# Designing an antibody Fv against a tick selenoprotein

Our target is putative selenoprotein W 2a from Amblyomma: MRLRPRFEDLKRRILAKVPHATVTGATGRTRSFEVEINGVAVYSKLKNDRFPNFEEVVTRVLEASEGKPVQPVTGTQ

Our starting Fv, numbered sequentially along each chain: VH: EVKLLESGPGLVAPSESLSITCTISGFPLANNNISWIRQPPGKGLEWLGVILANNKTFFNSLFKSRLSITRDNSKSQVFLEMDSLQTDDTAMYYCAKLTAAPPGGYWGQGTSVTVSS VL: EIVMTQSPKFMSTSIGDRVNITCKATQNVGEFVTWYQQKPGQSPQALIFLADERATGVPARFTGSGSGTDFTLTINNVKSEDLADYFCLQLTQLPLTFGSGTKLEIK

Predicted structure:
Amino acid sequence: MRLRPRFEDLKRRILAKVPHATVTGATGRTRSFEVEINGVAVYSKLKNDRFPNFEEVVTRVLEASEGKPVQPVTGTQ
Amino acid sequence: EVKLLESGPGLVAPSESLSITCTISGFPLANNNISWIRQPPGKGLEWLGVILANNKTFFNSLFKSRLSITRDNSKSQVFLEMDSLQTDDTAMYYCAKLTAAPPGGYWGQGTSVTVSS
Amino acid sequence: EIVMTQSPKFMSTSIGDRVNITCKATQNVGEFVTWYQQKPGQSPQALIFLADERATGVPARFTGSGSGTDFTLTINNVKSEDLADYFCLQLTQLPLTFGSGTKLEIK
């Protein structure tokens, strides 16, 4: 439950800026929140013990949609 | 239970094409990315390419001109096509869900492909 | 392209020994390295993800360490069933790239 609302918030923010993005999620380990963009890893909550900065995630998705190289997310919430 | 299963021709003549089918169960293919990897006999693993959930593909540049990856979500299948095979394309071919997220990835059992006259 | 340089290529060891296998990346890959074990005749199986997190069912004698460019898989108290090839994989940049592999033999 705690992670599902965070996923839906992130998905909403992504689709607001990149309407044609395909955003998927799956049930993972308790307290994990792992983000990949175009098949590459960009953030691990398991390692950082914090959620990623959602606006930075949105920025990386927008950059990828424009054909730019995928870059990691370094900011936290 | 997650399962990926490759099915291919076994033997291919030089200059011919290869078709391999990956059949997936235990997770919805439509929401997932699938990579293809090969392993020549006694050698290491070579990543060939990936098909994303949105059907976009990325290929290793060493193989790009010879590869095609497609999917059929209704059958839970991913397809690898490779053209103009030569003897050094002899390898075990795998499909896999590769991820950094737990549990770290799922691989098929592989299918052996031999390129010989 | 990120090259994963793995060493040693071969290692012959005795039961009970400690083994270290290294991967060095040509670029910073953060913590996004997975270690695989491939037993003879089998497909690869994940041992360690995120550089140091054991996959489910993996014995505690397998540990991973490192971040950035230098990564180590350590096998403590080697057992006969550890006879396998071992590979690292980076997951931060396409093309995804594997280490060249380490063949572990048990004397």

All structures here are predictions, and every binding outcome is computed from their interfaces rather than measured.

## Round 1

We begin with VH L98K and VL D52W. VH Leu98 grazes target Glu36, while VL Asp52 forms a salt bridge with target Lys47.

Predicted binding is reduced, and no reliable pose emerges. Losing the salt bridge is a plausible cause, though either replacement could be responsible.

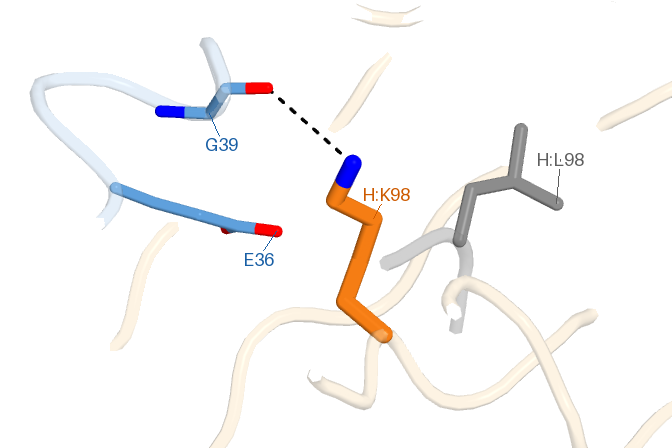
VH L98K beside target Glu36 and Gly39, with the old side chain gray, the new one orange and target residues blue. Each close-up shows one of several predicted models, with close polar atoms joined by dashes; the description keeps to bonds found in a majority of the models.

## Round 2

Back on the starting design, we try VH K56Q/A100S and VL L96K. Only VH Ala100 touches the target, lightly, at Glu36 and Ala41.

Predicted binding is essentially unchanged. VH Ser100 stays marginal, VH Gln56 brushes target Asn38, and VL Lys96 hydrogen-bonds to the backbone of target Gly39. An extra hydrogen bond need not pay, so we keep the start.

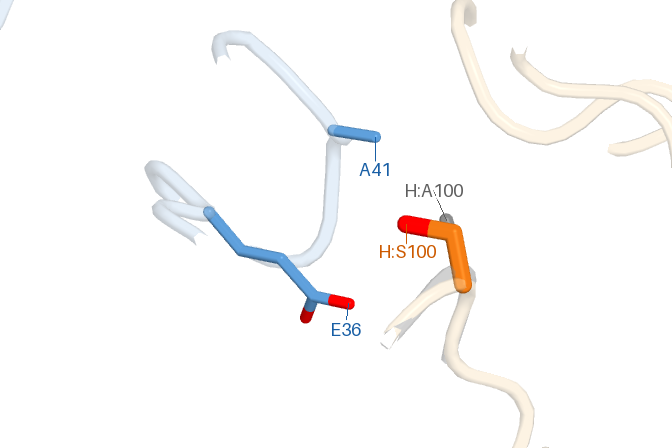
VH A100S with target Glu36 and Ala41.

## Round 3

Next comes VL F32K/E53P. Phe32 lies against the target strand at Ala41, Val42 and Tyr43, and Glu53 against target Leu46.

The pair reduces predicted binding and leaves the pose uncertain. Lysine probably cannot match the ring's flat surface, and proline may distort CDR-L2.

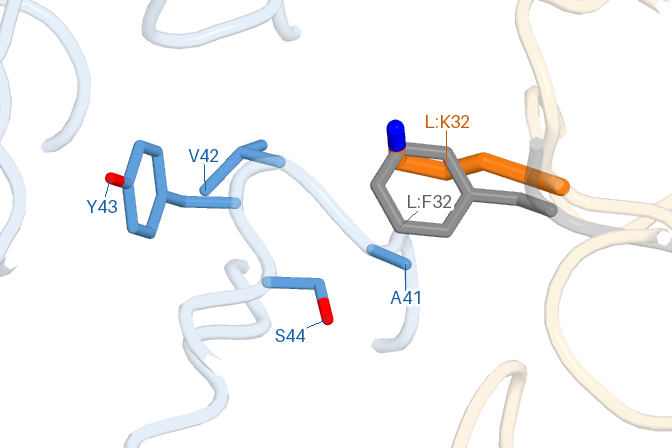
VL F32K with target Ala41, Val42, Tyr43 and Ser44.

## Round 4

Consider VH T99S and VL E31D. VH Thr99 skims target Glu36, and VL Glu31 rests on target Lys47.

We see no real change in predicted binding. Both smaller residues keep those contacts, probably because their chemistry is preserved. We stay with the start.

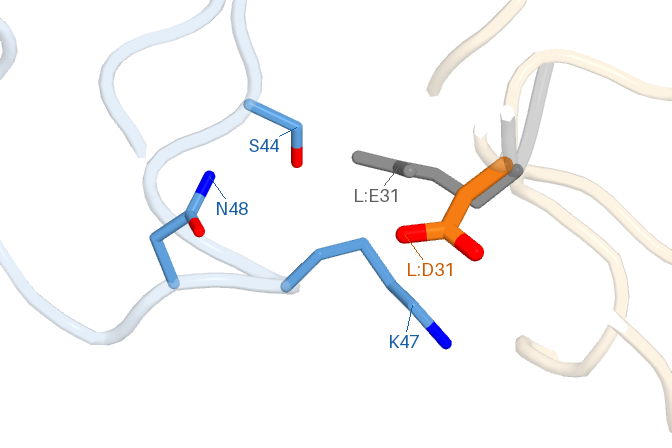
VL E31D with target Ser44, Lys47 and Asn48.

## Round 5

VL D52N/L94P alters the salt-bridge partner of target Lys47 and a leucine that sits on target Val40.

Predicted binding is reduced, with no dependable pose. Asparagine keeps aspartate's shape without its charge, so the charge may matter, but proline could equally upset CDR-L3.

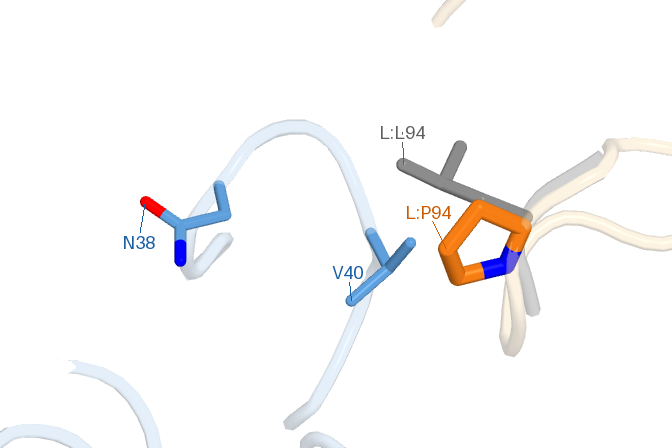
VL L94P with target Asn38 and Val40.

## Round 6

Now take VH N31H and VL L50N/L91V. VH Asn31 makes a backbone hydrogen bond with target Thr24. VL Leu50 contacts target Ser44, Leu46 and Lys47, while VL Leu91 bonds backbone to backbone with target Ala41.

Here predicted binding is reduced, and the Fv cannot be placed confidently. Making VL position 50 polar may sacrifice useful packing, although we cannot separate the replacements.

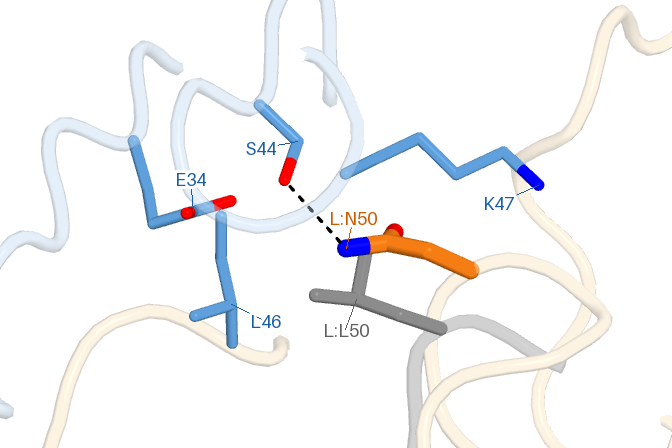
VL L50N with target Glu34, Ser44, Leu46 and Lys47.

## Round 7

We turn to VH A100H/P103D and VL L91M. In CDR-H3, Ala100 only grazes target Glu36 and Ala41, and Pro103 has no lasting contact. VL Leu91 has its backbone bond to target Ala41.

Predicted binding is improved, and all three replacements go forward. VH His100 spreads over target Glu34, Val35, Glu36 and Ala41, hydrogen-bonding to both glutamates and the Tyr43 backbone. VH Asp103 and the existing VL Glu53 form salt bridges with target Arg29, and VL Met91 keeps the backbone bond. A polar ring filling space beside acids, plus charge pairing at the arginine, plausibly explains the gain.

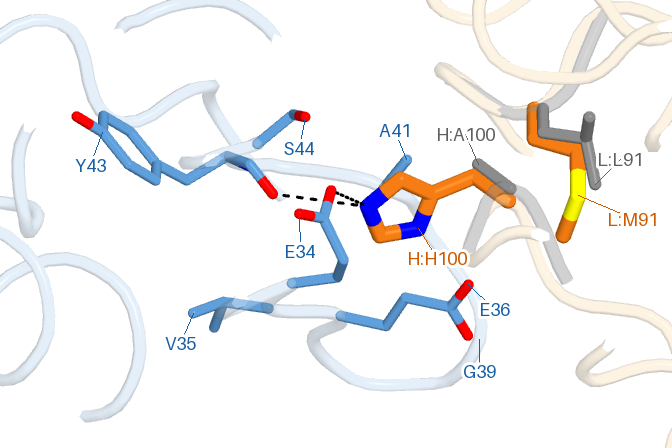
VH A100H and VL L91M with target Glu34, Val35, Glu36, Gly39, Ala41, Tyr43 and Ser44.

## Round 8

On this new background we make VL F32L/E53Q. Phe32 covers target Ala41 to Tyr43, and Glu53 pairs with target Arg29.

Predicted binding is sharply reduced, without a trustworthy pose. We have removed both a ring and a charge, and either might account for it.

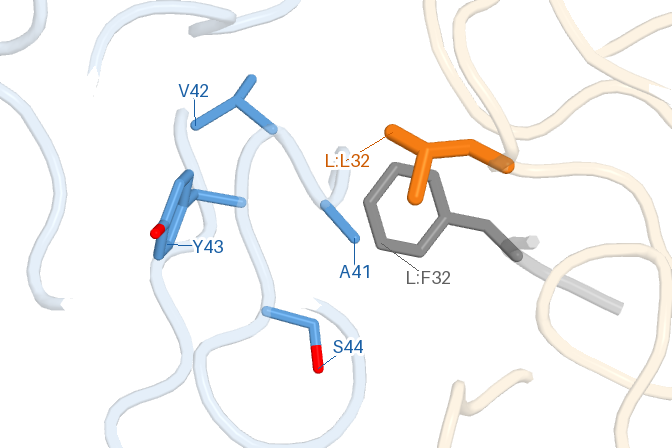
VL F32L with target Ala41, Val42, Tyr43 and Ser44.

## Round 9

What about VL E53I/T56E? Glu53 holds its salt bridge to target Arg29, which Thr56 only brushes.

The pair improves predicted binding and joins the best design so far. VL Ile53 settles against target Leu46, a natural hydrophobic match, while VL Glu56 stays peripheral. That salt bridge looks dispensable, shifting suspicion for the previous round toward the loss of VL Phe32.

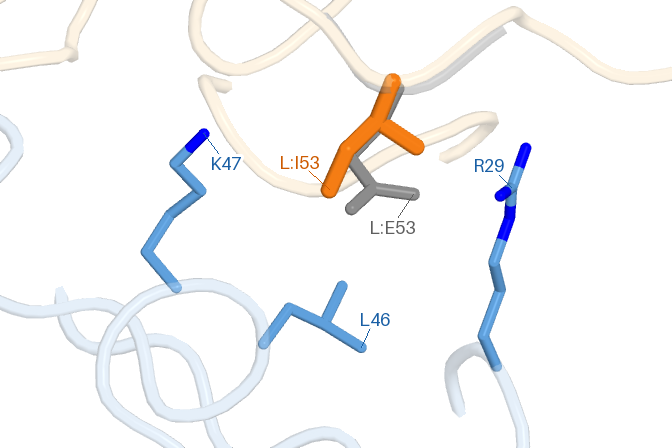
VL E53I with target Arg29, Leu46 and Lys47.

## Round 10

VH P28S and VL G30L change CDR1 residues that have no steady contact with the target.

Predicted binding is improved, so we keep both. VH Ser28 remains out of contact, but VL Leu30 reaches target Pro72. This added nonpolar packing is the likelier contributor, and the gain comes despite VH His100 losing its hydrogen bond to target Glu34.

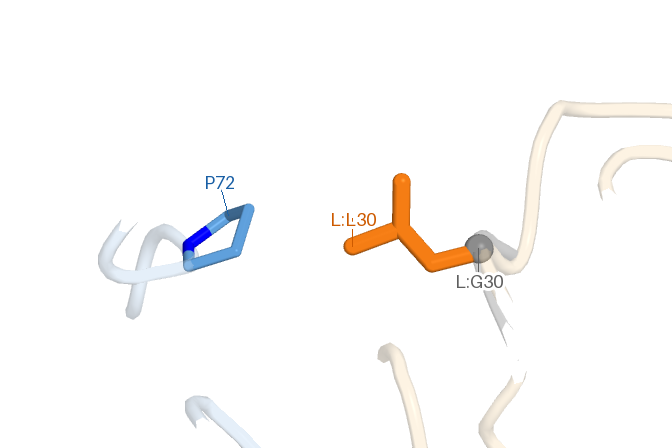
VL G30L with target Pro72.

## Round 11

We now test VH D103S and VL L94M. VH Asp103 pairs with target Arg29, and VL Leu94 contacts target Val40.

The result is reduced predicted binding. VL Met94 retains target Val40 and adds Gly39, whereas VH Ser103 only skims target Gly28 and Arg29. The missing salt bridge is the likelier cost.

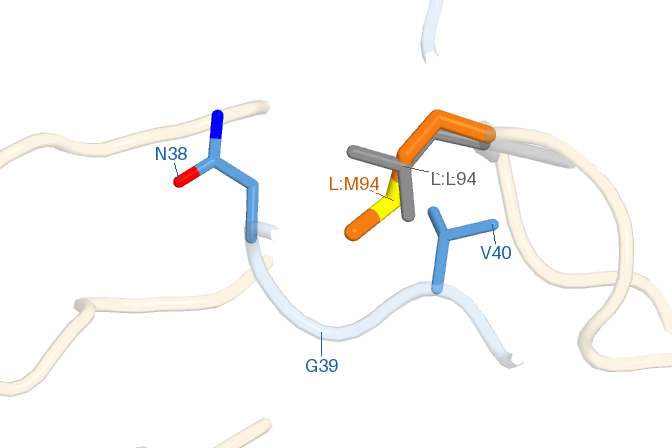
VL L94M with target Asn38, Gly39 and Val40.

## Round 12

Here are VH A53P and VL L94Q. VH Ala53 lightly touches target Thr22, while VL Leu94 sits on target Val40.

Predicted binding is effectively unchanged, and neither is kept. VH Pro53 remains marginal. VL Gln94 still meets target Val40 and hydrogen-bonds to the Asn38 backbone, suggesting that this site tolerates a polar side chain.

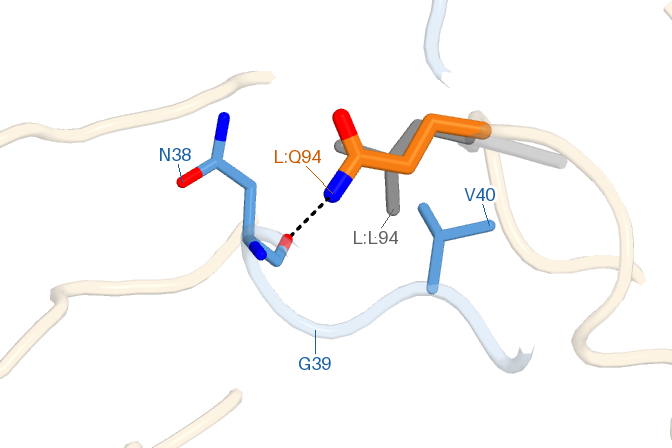
VL L94Q with target Asn38, Gly39 and Val40.

## Round 13

VH H100A/D103L replaces the histidine lying across target Glu34 to Glu36 and the aspartate paired with target Arg29.

Predicted binding is reduced. VH Ala100 retains just a backbone hydrogen bond with target Glu36, and VH Leu103 leans on target Gly28. Lost packing and lost polar interactions may both contribute.

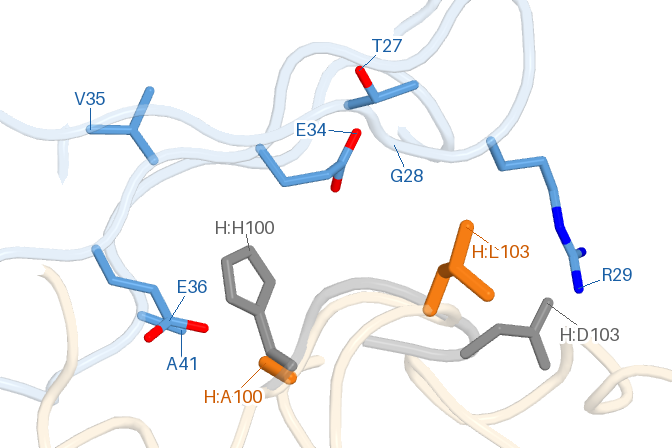
VH H100A/D103L with target Thr27, Gly28, Arg29, Glu34, Val35, Glu36 and Ala41.

## Round 14

We combine VH T99S with VL E56T/L94Q. VH Thr99 now hydrogen-bonds to target Glu36, VL Glu56 grazes target Arg29, and VL Leu94 contacts target Val40.

This leaves predicted binding about unchanged, and we keep none. VH Ser99 loses the hydrogen bond, while VL Gln94 again bonds to the target's Asn38 backbone. VL Thr56 brushes the same arginine, hinting that glutamate adds little there.

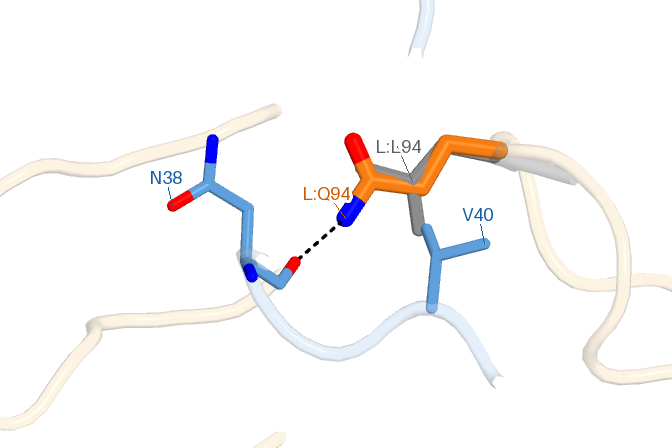
VL L94Q with target Asn38 and Val40.

## Round 15

VH L52Y and VL E56Y introduce tyrosines. VH Leu52 rests against target Asn38, and VL Glu56 skims target Arg29.

Predicted binding is reduced. VH Tyr52 hydrogen-bonds to the target's Asn38 backbone and VL Tyr56 lies on target Arg29, but VH Phe58 loses its contact with target Asn38. Crowding is possible, though the contacts do not clearly explain the decline.

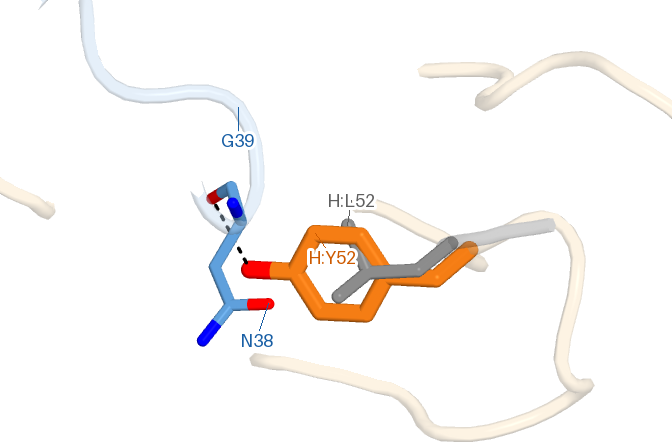
VH L52Y with target Asn38 and Gly39.

## Round 16

Next we make VH L52T/P102G and VL L50Y. VH Leu52 contacts target Asn38, VH Pro102 touches target Arg29 and Leu46, and VL Leu50 nestles against target Ser44, Leu46 and Lys47.

We find greatly reduced predicted binding and no credible pose. Glycine may loosen CDR-H3, tyrosine may be too bulky, or threonine may give up packing.

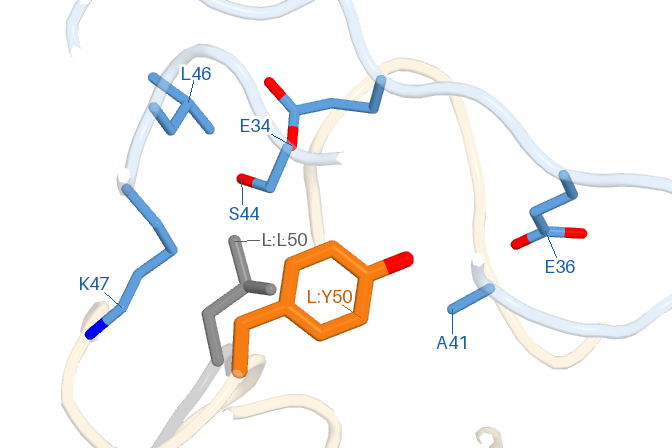
VL L50Y with target Glu34, Glu36, Ala41, Ser44, Leu46 and Lys47.

## Round 17

VH A53P and VL E56T revisit residues that graze target Thr22 and Arg29, respectively.

Predicted binding is practically unchanged, so neither goes forward. Both contacts stay faint. This again suggests that VL Ile53 supplied the gain in round 9.

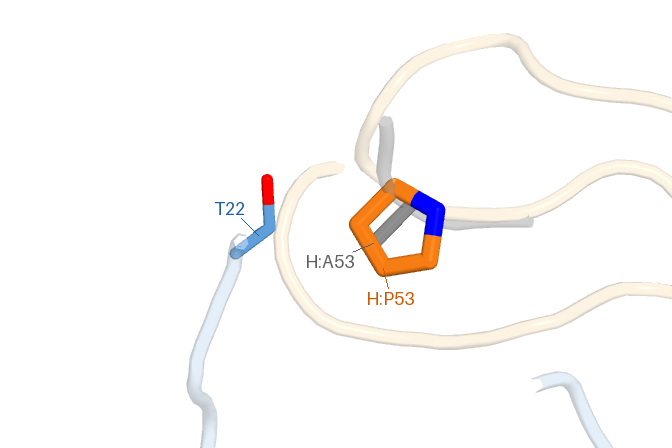
VH A53P with target Thr22.

## Round 18

We try VH D103G and VL L30F. VH Asp103 pairs with target Arg29, and VL Leu30 covers target Pro72.

These replacements reduce predicted binding. VL Phe30 keeps the proline contact, joined by VL Phe32. However, VH Gly103 loses contact, and VH Thr99 no longer bonds to target Glu36. The lost salt bridge is again the main suspect.

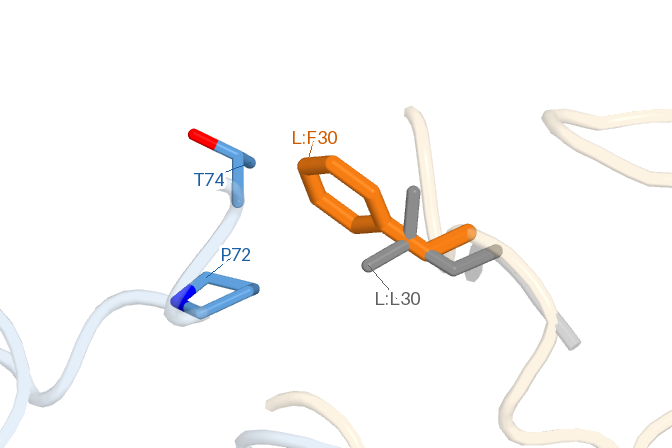
VL L30F with target Pro72 and Thr74.

## What this target wants

The best design overall comes from round 10 and carries VH P28S/A100H/P103D and VL G30L/E53I/T56E/L91M. Its predicted binding is greatly improved over the start, with moderate confidence in the modelled interface.

Its sequence is: VH: EVKLLESGPGLVAPSESLSITCTISGFSLANNNISWIRQPPGKGLEWLGVILANNKTFFNSLFKSRLSITRDNSKSQVFLEMDSLQTDDTAMYYCAKLTHAPDGGYWGQGTSVTVSS VL: EIVMTQSPKFMSTSIGDRVNITCKATQNVLEFVTWYQQKPGQSPQALIFLADIRAEGVPARFTGSGSGTDFTLTINNVKSEDLADYFCLQMTQLPLTFGSGTKLEIK

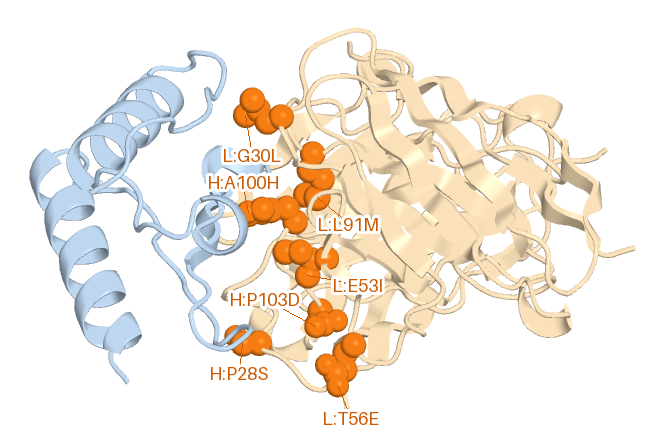
The final complex, with the target pale blue, the binder pale orange and side chains that differ from the start as orange spheres.

The predictions favor a CDR-H3 with histidine at VH 100, across the target's acidic Glu34–Glu36 strand, and aspartate at VH 103, facing target Arg29. Every variant lacking that aspartate after its introduction fares worse, although always alongside another replacement.

On VL, they favor an aromatic ring at 32 against target Ala41 to Tyr43, and an acid at 52 for target Lys47. Aliphatic side chains suit VL 50 and 53, around target Leu46, and VL 30, on target Pro72. VH Ala53, VH Thr99, VL Glu56 and VL Leu94 appear to tolerate modest changes.

The predictions argue against removing either anchoring aspartate or the VL Phe32 ring. More tentatively, they disfavor changing VL Leu50 or VH Pro102, or putting tyrosine at VH 52. An added hydrogen bond near target Asn38 or Gly39 brings no predicted gain in any combination tried.